Mutating a helical minibinder against dTDP-4-dehydrorhamnose 3,5-epimerase

The site on dTDP-4-dehydrorhamnose 3,5-epimerase posed a problem of mixed chemistry. Along a short helix and several loops, hydrophobic side chains lay among lysines, aspartates and glutamates. A binder had to cover the greasy parts without depriving nearby polar groups of partners. Every structure and outcome described here was computed, and none was measured.

Target sequence: MIFNETKIKGVYDIDTEPHEDKRGFFMRTYDDKKFKDKGLNRDWVQENHSFSKHKNIIRGLHFQFKPHGETKLVRVVSGEIYVVFADLRKDSDTFGKWGSITLSKDNRKMLYAPKGIAMGICTMTENCALLYKMDNHYAPESQGAIRWNDPDLAIEWPIDDPILSERDSEAMSFKEFVEKHVGLEE

Starting binder, 64 residues: MKEFKDMSFEELEKLFLKAKKDLIEKGYSEFKALLIVLRAMYKAMKKAGLGEKFEEFFKFLRSR

Predicted structure:
């Protein structure tokens, strides 16, 4: 496992190390000792599996407020997903900046995003399956979202006309978020 | 100059509005200027041990 920190502190682009032969491959997707050595170990309490039938679906940008902030370890087992991470941490030098990574069954990369990072995904193929672990429980009273096409975050999505949920199409602007919260507590 | 710990919320607001106005005059949008000043004040007050005072000041600003 190779941990590549992005320009957003604490967000890691992770390369897996699959062992391949004529039958397929084997790779370790979590190792508590390796994560601990990087200071990235967490008490993982939930794991989600999502399936998106269609390409051009955007989900996000999603986060949870303190005390229910979520660290996420994310991988794709089917299809290809363009993932966006936006820094909403009050104390971060990269507050209001965003980055992206492509995760796919073929590149076998993973993304580690600490608490205070808003996450969005865009399906680039049909039949995308996303798996992710979290270090906190689902808390509907603490859910937050920022609009995917917010003009101040200015995220460069690879598509123009996404399929969205009603929640995501009606999410607050980054301006509204800043005016209400300043930023997320870590 | 006067330290943040000794400033009233009205004095902090005056400082905030002046700094924001100066940035707008330099060509920043109103939101960008607000963001820069708000975050600069947050960082400075937190470094001075005044995080709670900043949170109360932020509530004061929103009530205006």
């Amino acid at each position: 496992m190779i941990f590549n920190e992005t320009k957003i502190k604490g967000v890691y682009d992770i390369d897996t190390e699959p062992h391949e032969d004529k039958r397929g491959f084997f790779m370790r997707t979590y190792d508590d000792k390796k994560f601990k050595d990087k200071g990235l170990n967490r008490d993982w309490v939930q794991e989600n599996h999502s399936f998106s039938k269609h390409k051009n679906i955007i989900r996000g940008l999603h986060f949870q407020f303190k005390p229910h902030g979520e660290t996420k370890l994310v991988r794709v087992v089917s299809g290809e997903i363009y993932v966006v991470f936006a820094d909403l941490r009050k104390d971060s030098d990269t507050f209001g900046k965003w980055g992206s990574i492509t995760l796919s069954k073929d590149n076998r990369k993973m993304l580690y995003a600490p608490k205070g990072i808003a996450m969005g995904i865009c399906t680039m193929t049909e039949n995308c399956a996303l798996l992710y672990k979290m270090d906190n429980h689902y808390a509907p009273e603490s859910q937050g979202a920022i609009r995917w096409n917010d003009p101040d975050l200015a995220i460069e999505w690879p598509i123009d006309d996404p399929i969205l949920s009603e929640r995501d199409s009606e999410a607050m602007s980054f301006k509204e978020f800043v005016e209400k919260h300043v930023g997320l507590e870590e | 100059m006067k330290e943040f710990k000794d400033m009233s919320f009205e004095e902090l607001e005056k400082l905030f509005l002046k700094a924001k106005k100066d940035l707008i005059e330099k060509g920043y949008s109103e939101f960008k200027a607000l963001l820069i000043v708000l975050r600069a004040m947050y960082k400075a007050m937190k470094k001075a041990g005044l995080g709670e005072k900043f949170e109360e000041f932020f509530k004061f600003l929103r009530s205006r």

The starting binder used its second and third helices. On the second, Phe31 lay against the target's Asp152, Phe174, Lys175 and Val178, and Leu35 against its Phe95 and Val178. The binder's Arg39, Tyr42, Lys43 and Lys46 addressed the target loop from Lys90 to Phe95. On the third helix, Phe54, Phe58 and Arg62 met the target's Lys180 to Val182 stretch, while Glu55 paired with its Lys90. Each mutant was made from and compared with the best design so far, called the parent.

Mutant 1. For L34F/R62Q, the predicted effect was positive. On the binder's second helix, Leu34 had only grazed the target's Val178, whereas the larger phenylalanine rested against it. On the third helix, Arg62 had hydrogen-bonded to the backbone of the target's Lys180; glutamine kept that bond and added one to the backbone of Glu179. The binder's Tyr42 also gained contact with the target's Val182 as Leu38 lost it. A neutral amide may suit backbone atoms beside a lysine, but the credit could not be divided between the mutations. Both were carried forward.

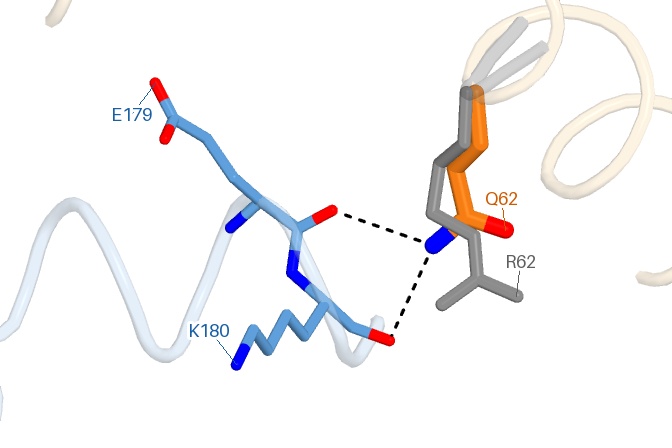
R62Q beside the target's Glu179 and Lys180, with the old side chain gray, the new one orange and target residues blue. Here and below, any dashes link polar atoms that lie close in one sampled model; the description keeps to bonds found in a majority of the models.

Mutant 2. F31D/F58W was predicted to bind more weakly. Asp31 formed a salt bridge with the target's Lys175, as did the binder's Glu30, but it gave up the ring's contacts with Phe174 and Val178 and brought a negative charge near Asp152. Trp58 kept contact with the target's Val182 and hydrogen-bonded to the Glu179 backbone, while leaving Lys180 and His181. The new polar interactions probably did not repay the lost hydrophobic cover, and the parent was retained.

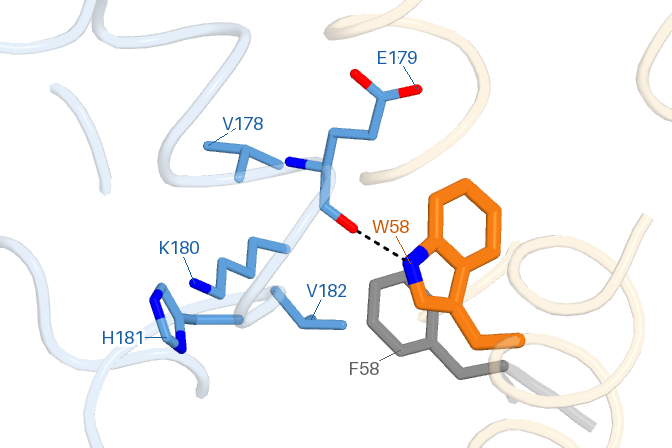
F58W with target residues Val178 to Val182.

Mutant 3. F34L/L38Q/F58I was predicted to bind more tightly. The restored Leu34 now sat against the target's Val178, so that contact did not require a ring. Leu38 had hardly reached Val178, but glutamine lay along it and hydrogen-bonded to its backbone. Ile58 kept only the Lys180 contact of the bulkier phenylalanine. Around them, the binder's Arg39 exchanged a backbone bond to Ser92 for one to Val182, Glu55 gained contact with Val182, and Gln62 settled against Glu179 while losing its bond to Lys180. Less bulk may have let the helices seat differently, although no mutation was tested alone. This became the parent, with Gln62 inherited.

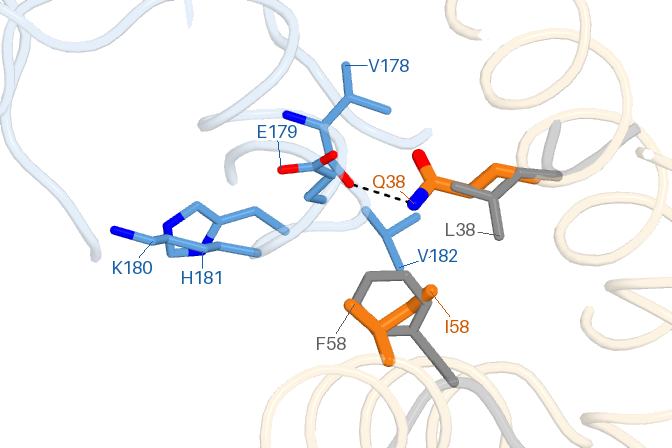
F58I and L38Q with target residues Val178 to Val182.

Mutant 4. With L34I/Y42L/F54L, the predicted effect was strongly negative. No reliable binding arrangement emerged, so only the parent's contacts offered clues. There, Tyr42 had touched the target's Lys90, Asp91 and Val182 and hydrogen-bonded to Asp91, which a leucine side chain cannot do. Phe54 had covered Val182, and Leu34 had met Val178. Keeping these positions hydrophobic was not enough, perhaps because reach and shape also mattered.

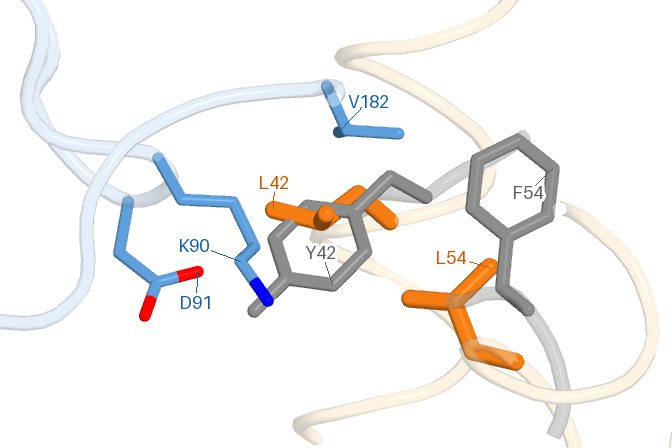
Y42L and F54L with the target's Lys90, Asp91 and Val182.

Mutant 5. F31H/Q38W/E55Y was predicted to bind much more weakly, and its placement on the target was uncertain. Histidine offered a smaller, more polar ring where Phe31 had met the target's Phe174 and Val178. Tryptophan replaced the amide that had bonded to the Val178 backbone, and tyrosine removed the charge that had paired with Lys90. Any of these could have contributed.

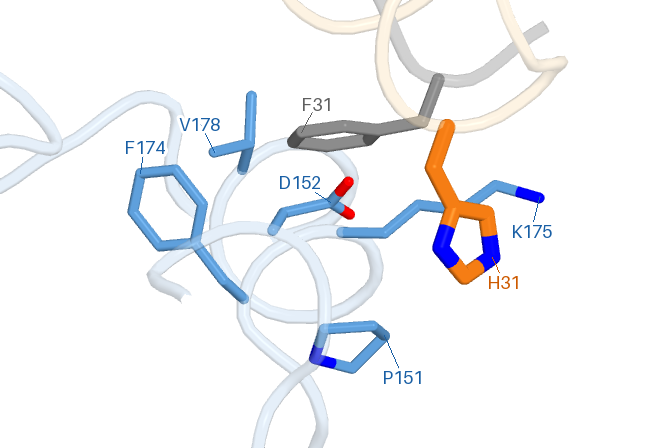
F31H with the target's Pro151, Asp152, Phe174, Lys175 and Val178.

Mutant 6. F31I/K43E also had a strongly negative predicted effect, with no dependable model of the complex. Isoleucine may have been too short to span the target surface from Asp152 to Val178 as Phe31 had. Lys43 only brushed the target's Asp93 in this parent, but glutamate there would have faced an acidic loop with a like charge.

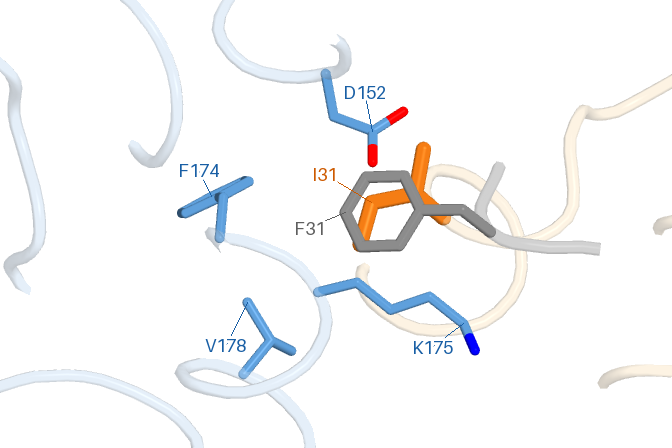
F31I with the target's Asp152, Phe174, Lys175 and Val178.

Mutant 7. Much weaker binding was predicted for F31E/K46R/F54Q. Its contacts could not be read with confidence. Arginine preserved the charge with which Lys46 had paired with the target's Asp91. The other mutations were more drastic, putting polar groups where rings had covered the target's Phe174, Val178 and Val182, and so seemed likelier causes.

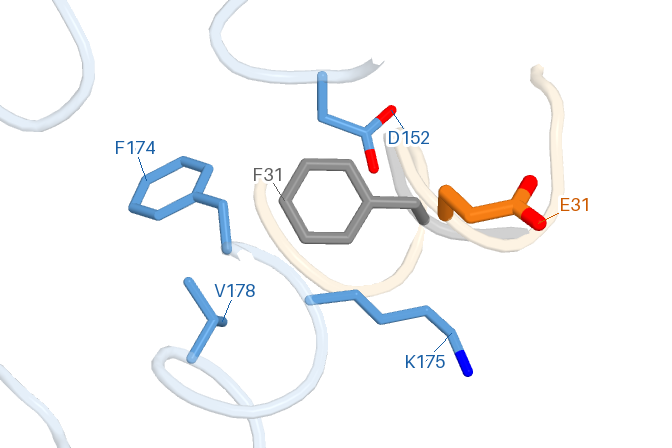
F31E, laid onto the parent's pose, with the target's Asp152, Phe174, Lys175 and Val178.

Mutant 8. The predicted effect of L34I/E55H was strongly negative. Ile34 left the target's Val178 and merely skimmed Glu179. His55 held no lasting contact, forfeiting both the Lys90 salt bridge and the contact with Val182. The binder's Gln38 and Tyr42 also lost hydrophobic contacts, and Arg39 returned from the Val182 backbone to Ser92. Glu55 had been near the target's Glu185, but any relief from that repulsion apparently fell short of the losses.

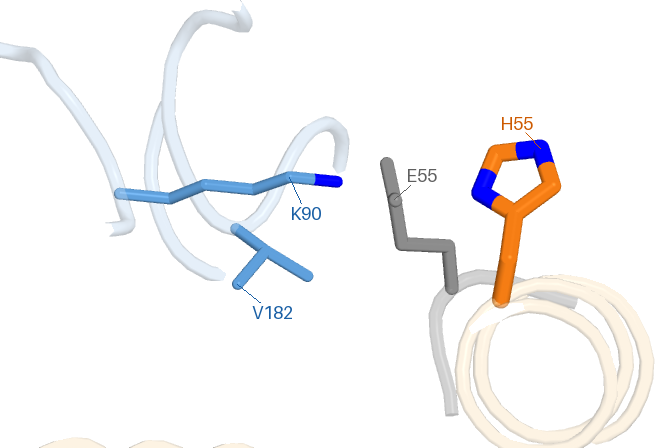
E55H with the target's Lys90 and Val182.

Mutant 9. K43N/I58E was predicted to bind far more weakly. Asn43 lost the lysine's marginal contact with the target's Asp93. Glu58 formed no salt bridge with Lys180, where isoleucine had rested, and only grazed Val178, Glu179 and Val182. The binder's Gln38, Tyr42 and Glu55 each lost some packing, although Gln62 regained its bond to the Lys180 backbone. A carboxylate may have been poorly suited to a spot flanked by valines and a glutamate.

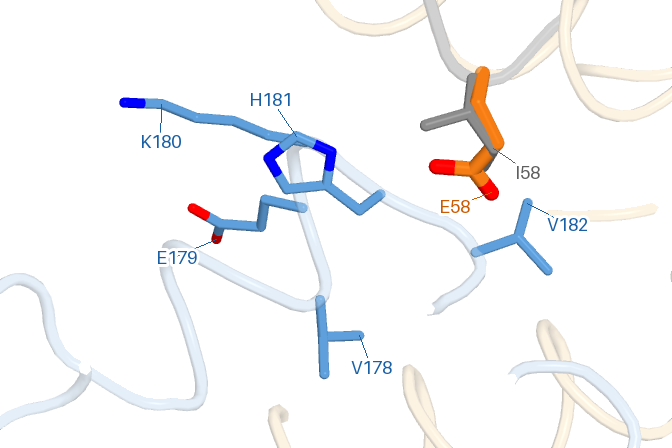
I58E with target residues Val178 to Val182.

Mutant 10. For E30L/F31L/F54I, the predicted effect was again strongly negative, and the binder could not be placed reliably. Glu30 had been only at the fringe of the target's Lys175. The other mutations exchanged broad rings for smaller aliphatic groups, which may have left the target's Phe174, Val178 and Val182 less well covered.

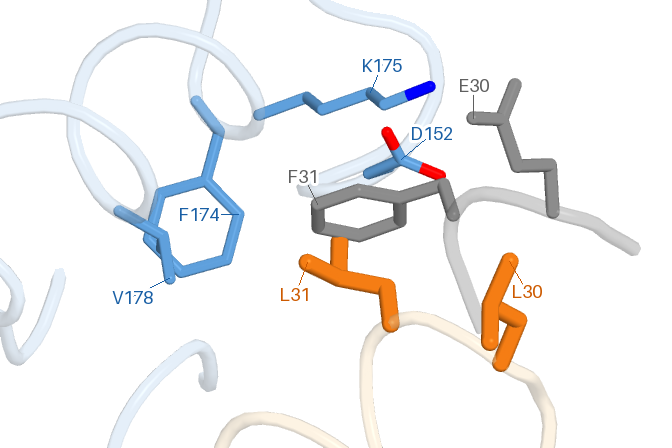
F31L and E30L with the target's Asp152, Phe174, Lys175 and Val178.

Mutant 11. R39Y/Q62S was predicted to bind much more weakly. The modelling settled on no trustworthy arrangement. Arg39 had lain against the target's Phe95 while bonding to the backbones of Lys90 and Val182, a span that tyrosine's single hydroxyl was unlikely to reproduce. Serine was probably too short to replace Gln62 at the Glu179 backbone.

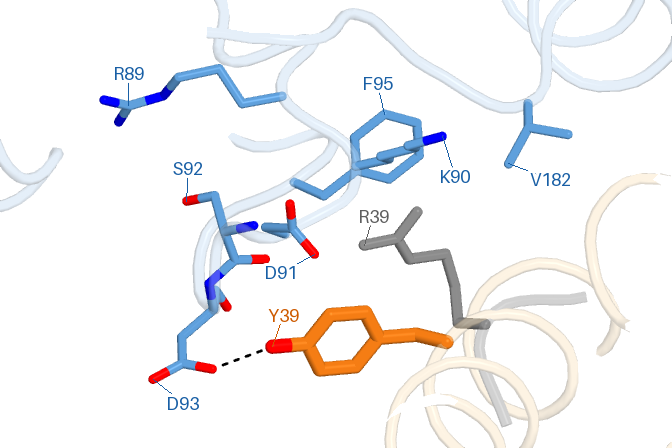
R39Y with target residues Arg89 to Asp93, Phe95 and Val182.

Mutant 12. A strongly negative effect was predicted for K46F/E55R, whose position on the target remained unresolved. The mutations removed the binder's charged partners for the target's Asp91 and Lys90. Arginine at position 55 might have suited the nearby Glu185, but it would also have confronted Lys90 with a positive charge.

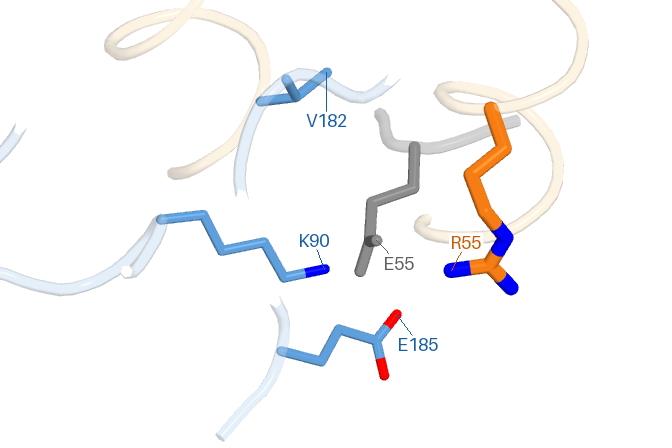
E55R with the target's Lys90, Val182 and Glu185.

Mutant 13. L34I/R39N/E55D was predicted to bind far more weakly and yielded no convincing complex. Asparagine could still donate hydrogen bonds and aspartate kept the negative charge, but both were shorter than the residues that had reached the target's Lys90 and Val182. Lost reach was a plausible explanation, though Ile34 may also have fitted Val178 poorly.

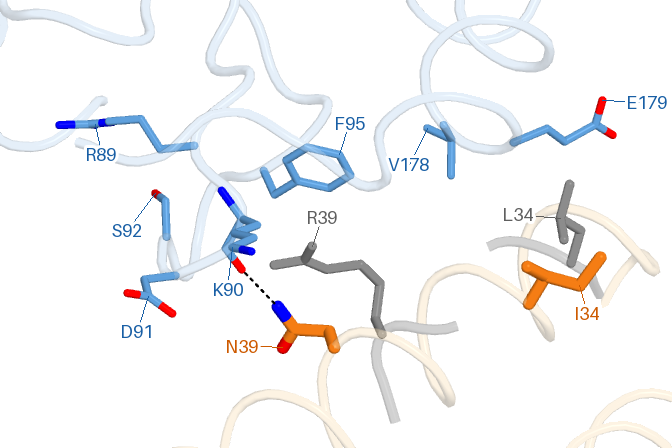
R39N and L34I with target residues including Lys90, Phe95, Val178 and Glu179.

Mutant 14. With F31Y/Q38D/F54W, much weaker binding was predicted, and the interface was left undefined. Aspartate lacked the amide donor available to Gln38 for bonding to the target's Val178 backbone. Positions 31 and 54 stayed aromatic, but an added hydroxyl and a larger ring may have crowded the surfaces around the target's Phe174 and Val182.

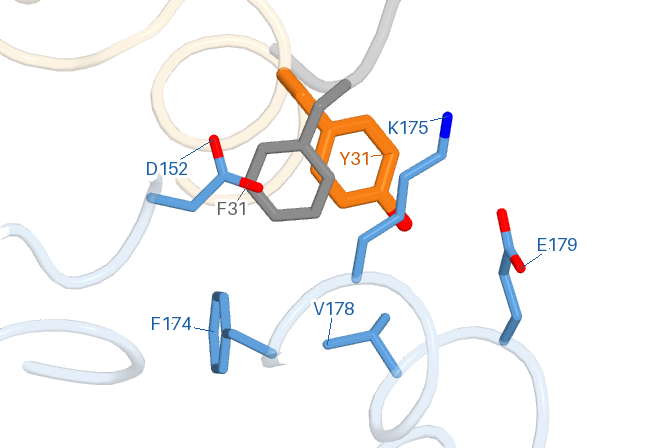
F31Y with the target's Asp152, Phe174, Lys175, Val178 and Glu179.

Mutant 15. The predicted effect of L35K/F54G was strongly negative, without a credible bound arrangement. Lysine introduced a charge where Leu35 had nestled against the target's Phe95 and Val178. Glycine removed the side chain covering Val182 and, being flexible, may also have destabilized the binder's third helix.

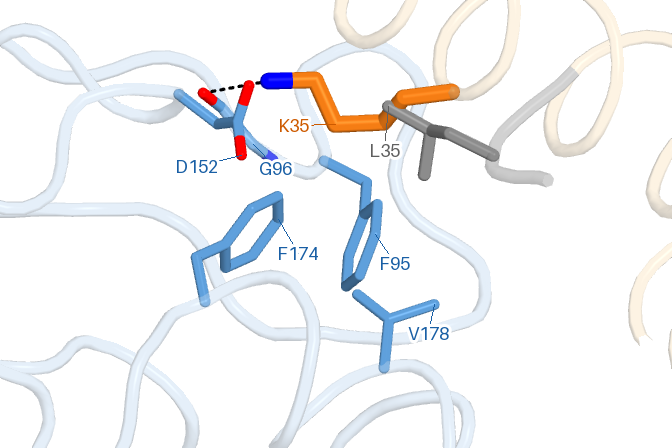
L35K with the target's Phe95, Gly96, Asp152, Phe174 and Val178.

Mutant 16. Y42H/E55W was predicted to bind much more weakly. His42 still touched the target's Asp91 but lost the hydrogen bond and the contacts with Lys90 and Val182. Trp55 lay against those two residues and bonded to Asp91, at the expense of the salt bridge. The binder shifted, Leu34 and Leu35 left the target's Val178, Gln38 lost its backbone bond, and Arg39 approached the like-charged Lys97. The bulky ring's local gains apparently came with losses across the interface.

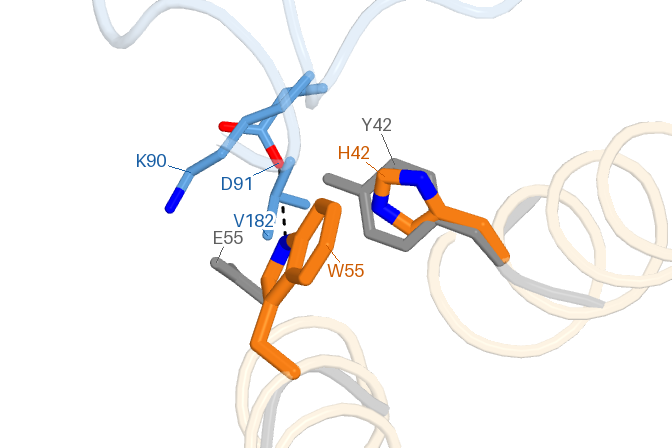
E55W and Y42H with the target's Lys90, Asp91 and Val182, the old binder laid onto the new pose.

The best design overall was mutant 3, which differed from the start by L38Q/F58I/R62Q. It had a confidently modelled interface and was predicted to bind much more tightly than the starting binder.

Final sequence: MKEFKDMSFEELEKLFLKAKKDLIEKGYSEFKALLIVQRAMYKAMKKAGLGEKFEEFIKFLQSR

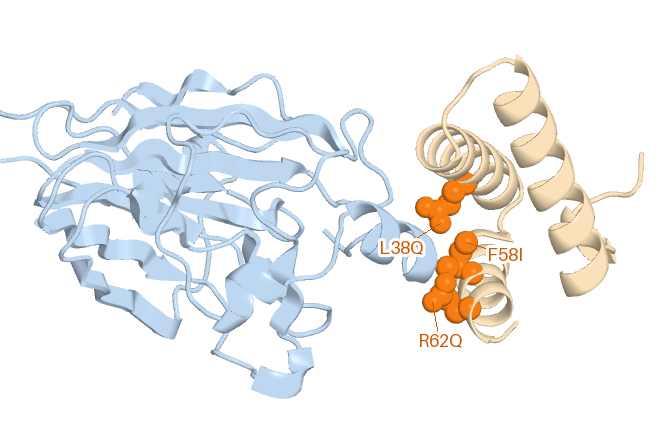
The whole final complex, with the target pale blue, the binder pale orange and the side chains that differ from the start as orange spheres.

Because mutations always came in groups, the preferences at single positions remained inferences. The predictions favored hydrophobic cover for the target's Phe95, Phe174, Val178 and Val182, supplied by the binder's Phe31, Leu34, Leu35 and Phe54, with the compact Ile58 beside the target's Lys180. They favored long hydrogen-bond donors for exposed target backbone: Gln38 for Val178, Gln62 for Glu179, and Arg39 for Lys90 and Val182. At the charged loop, they favored Tyr42 and Lys46 facing the target's Asp91, and Glu55 facing its Lys90. They disfavored combinations that replaced Phe31 or Phe54, even conservatively, put charges at positions 31, 35 or 58, shortened the polar side chains, or gave up the salt bridges to Lys90 and Asp91.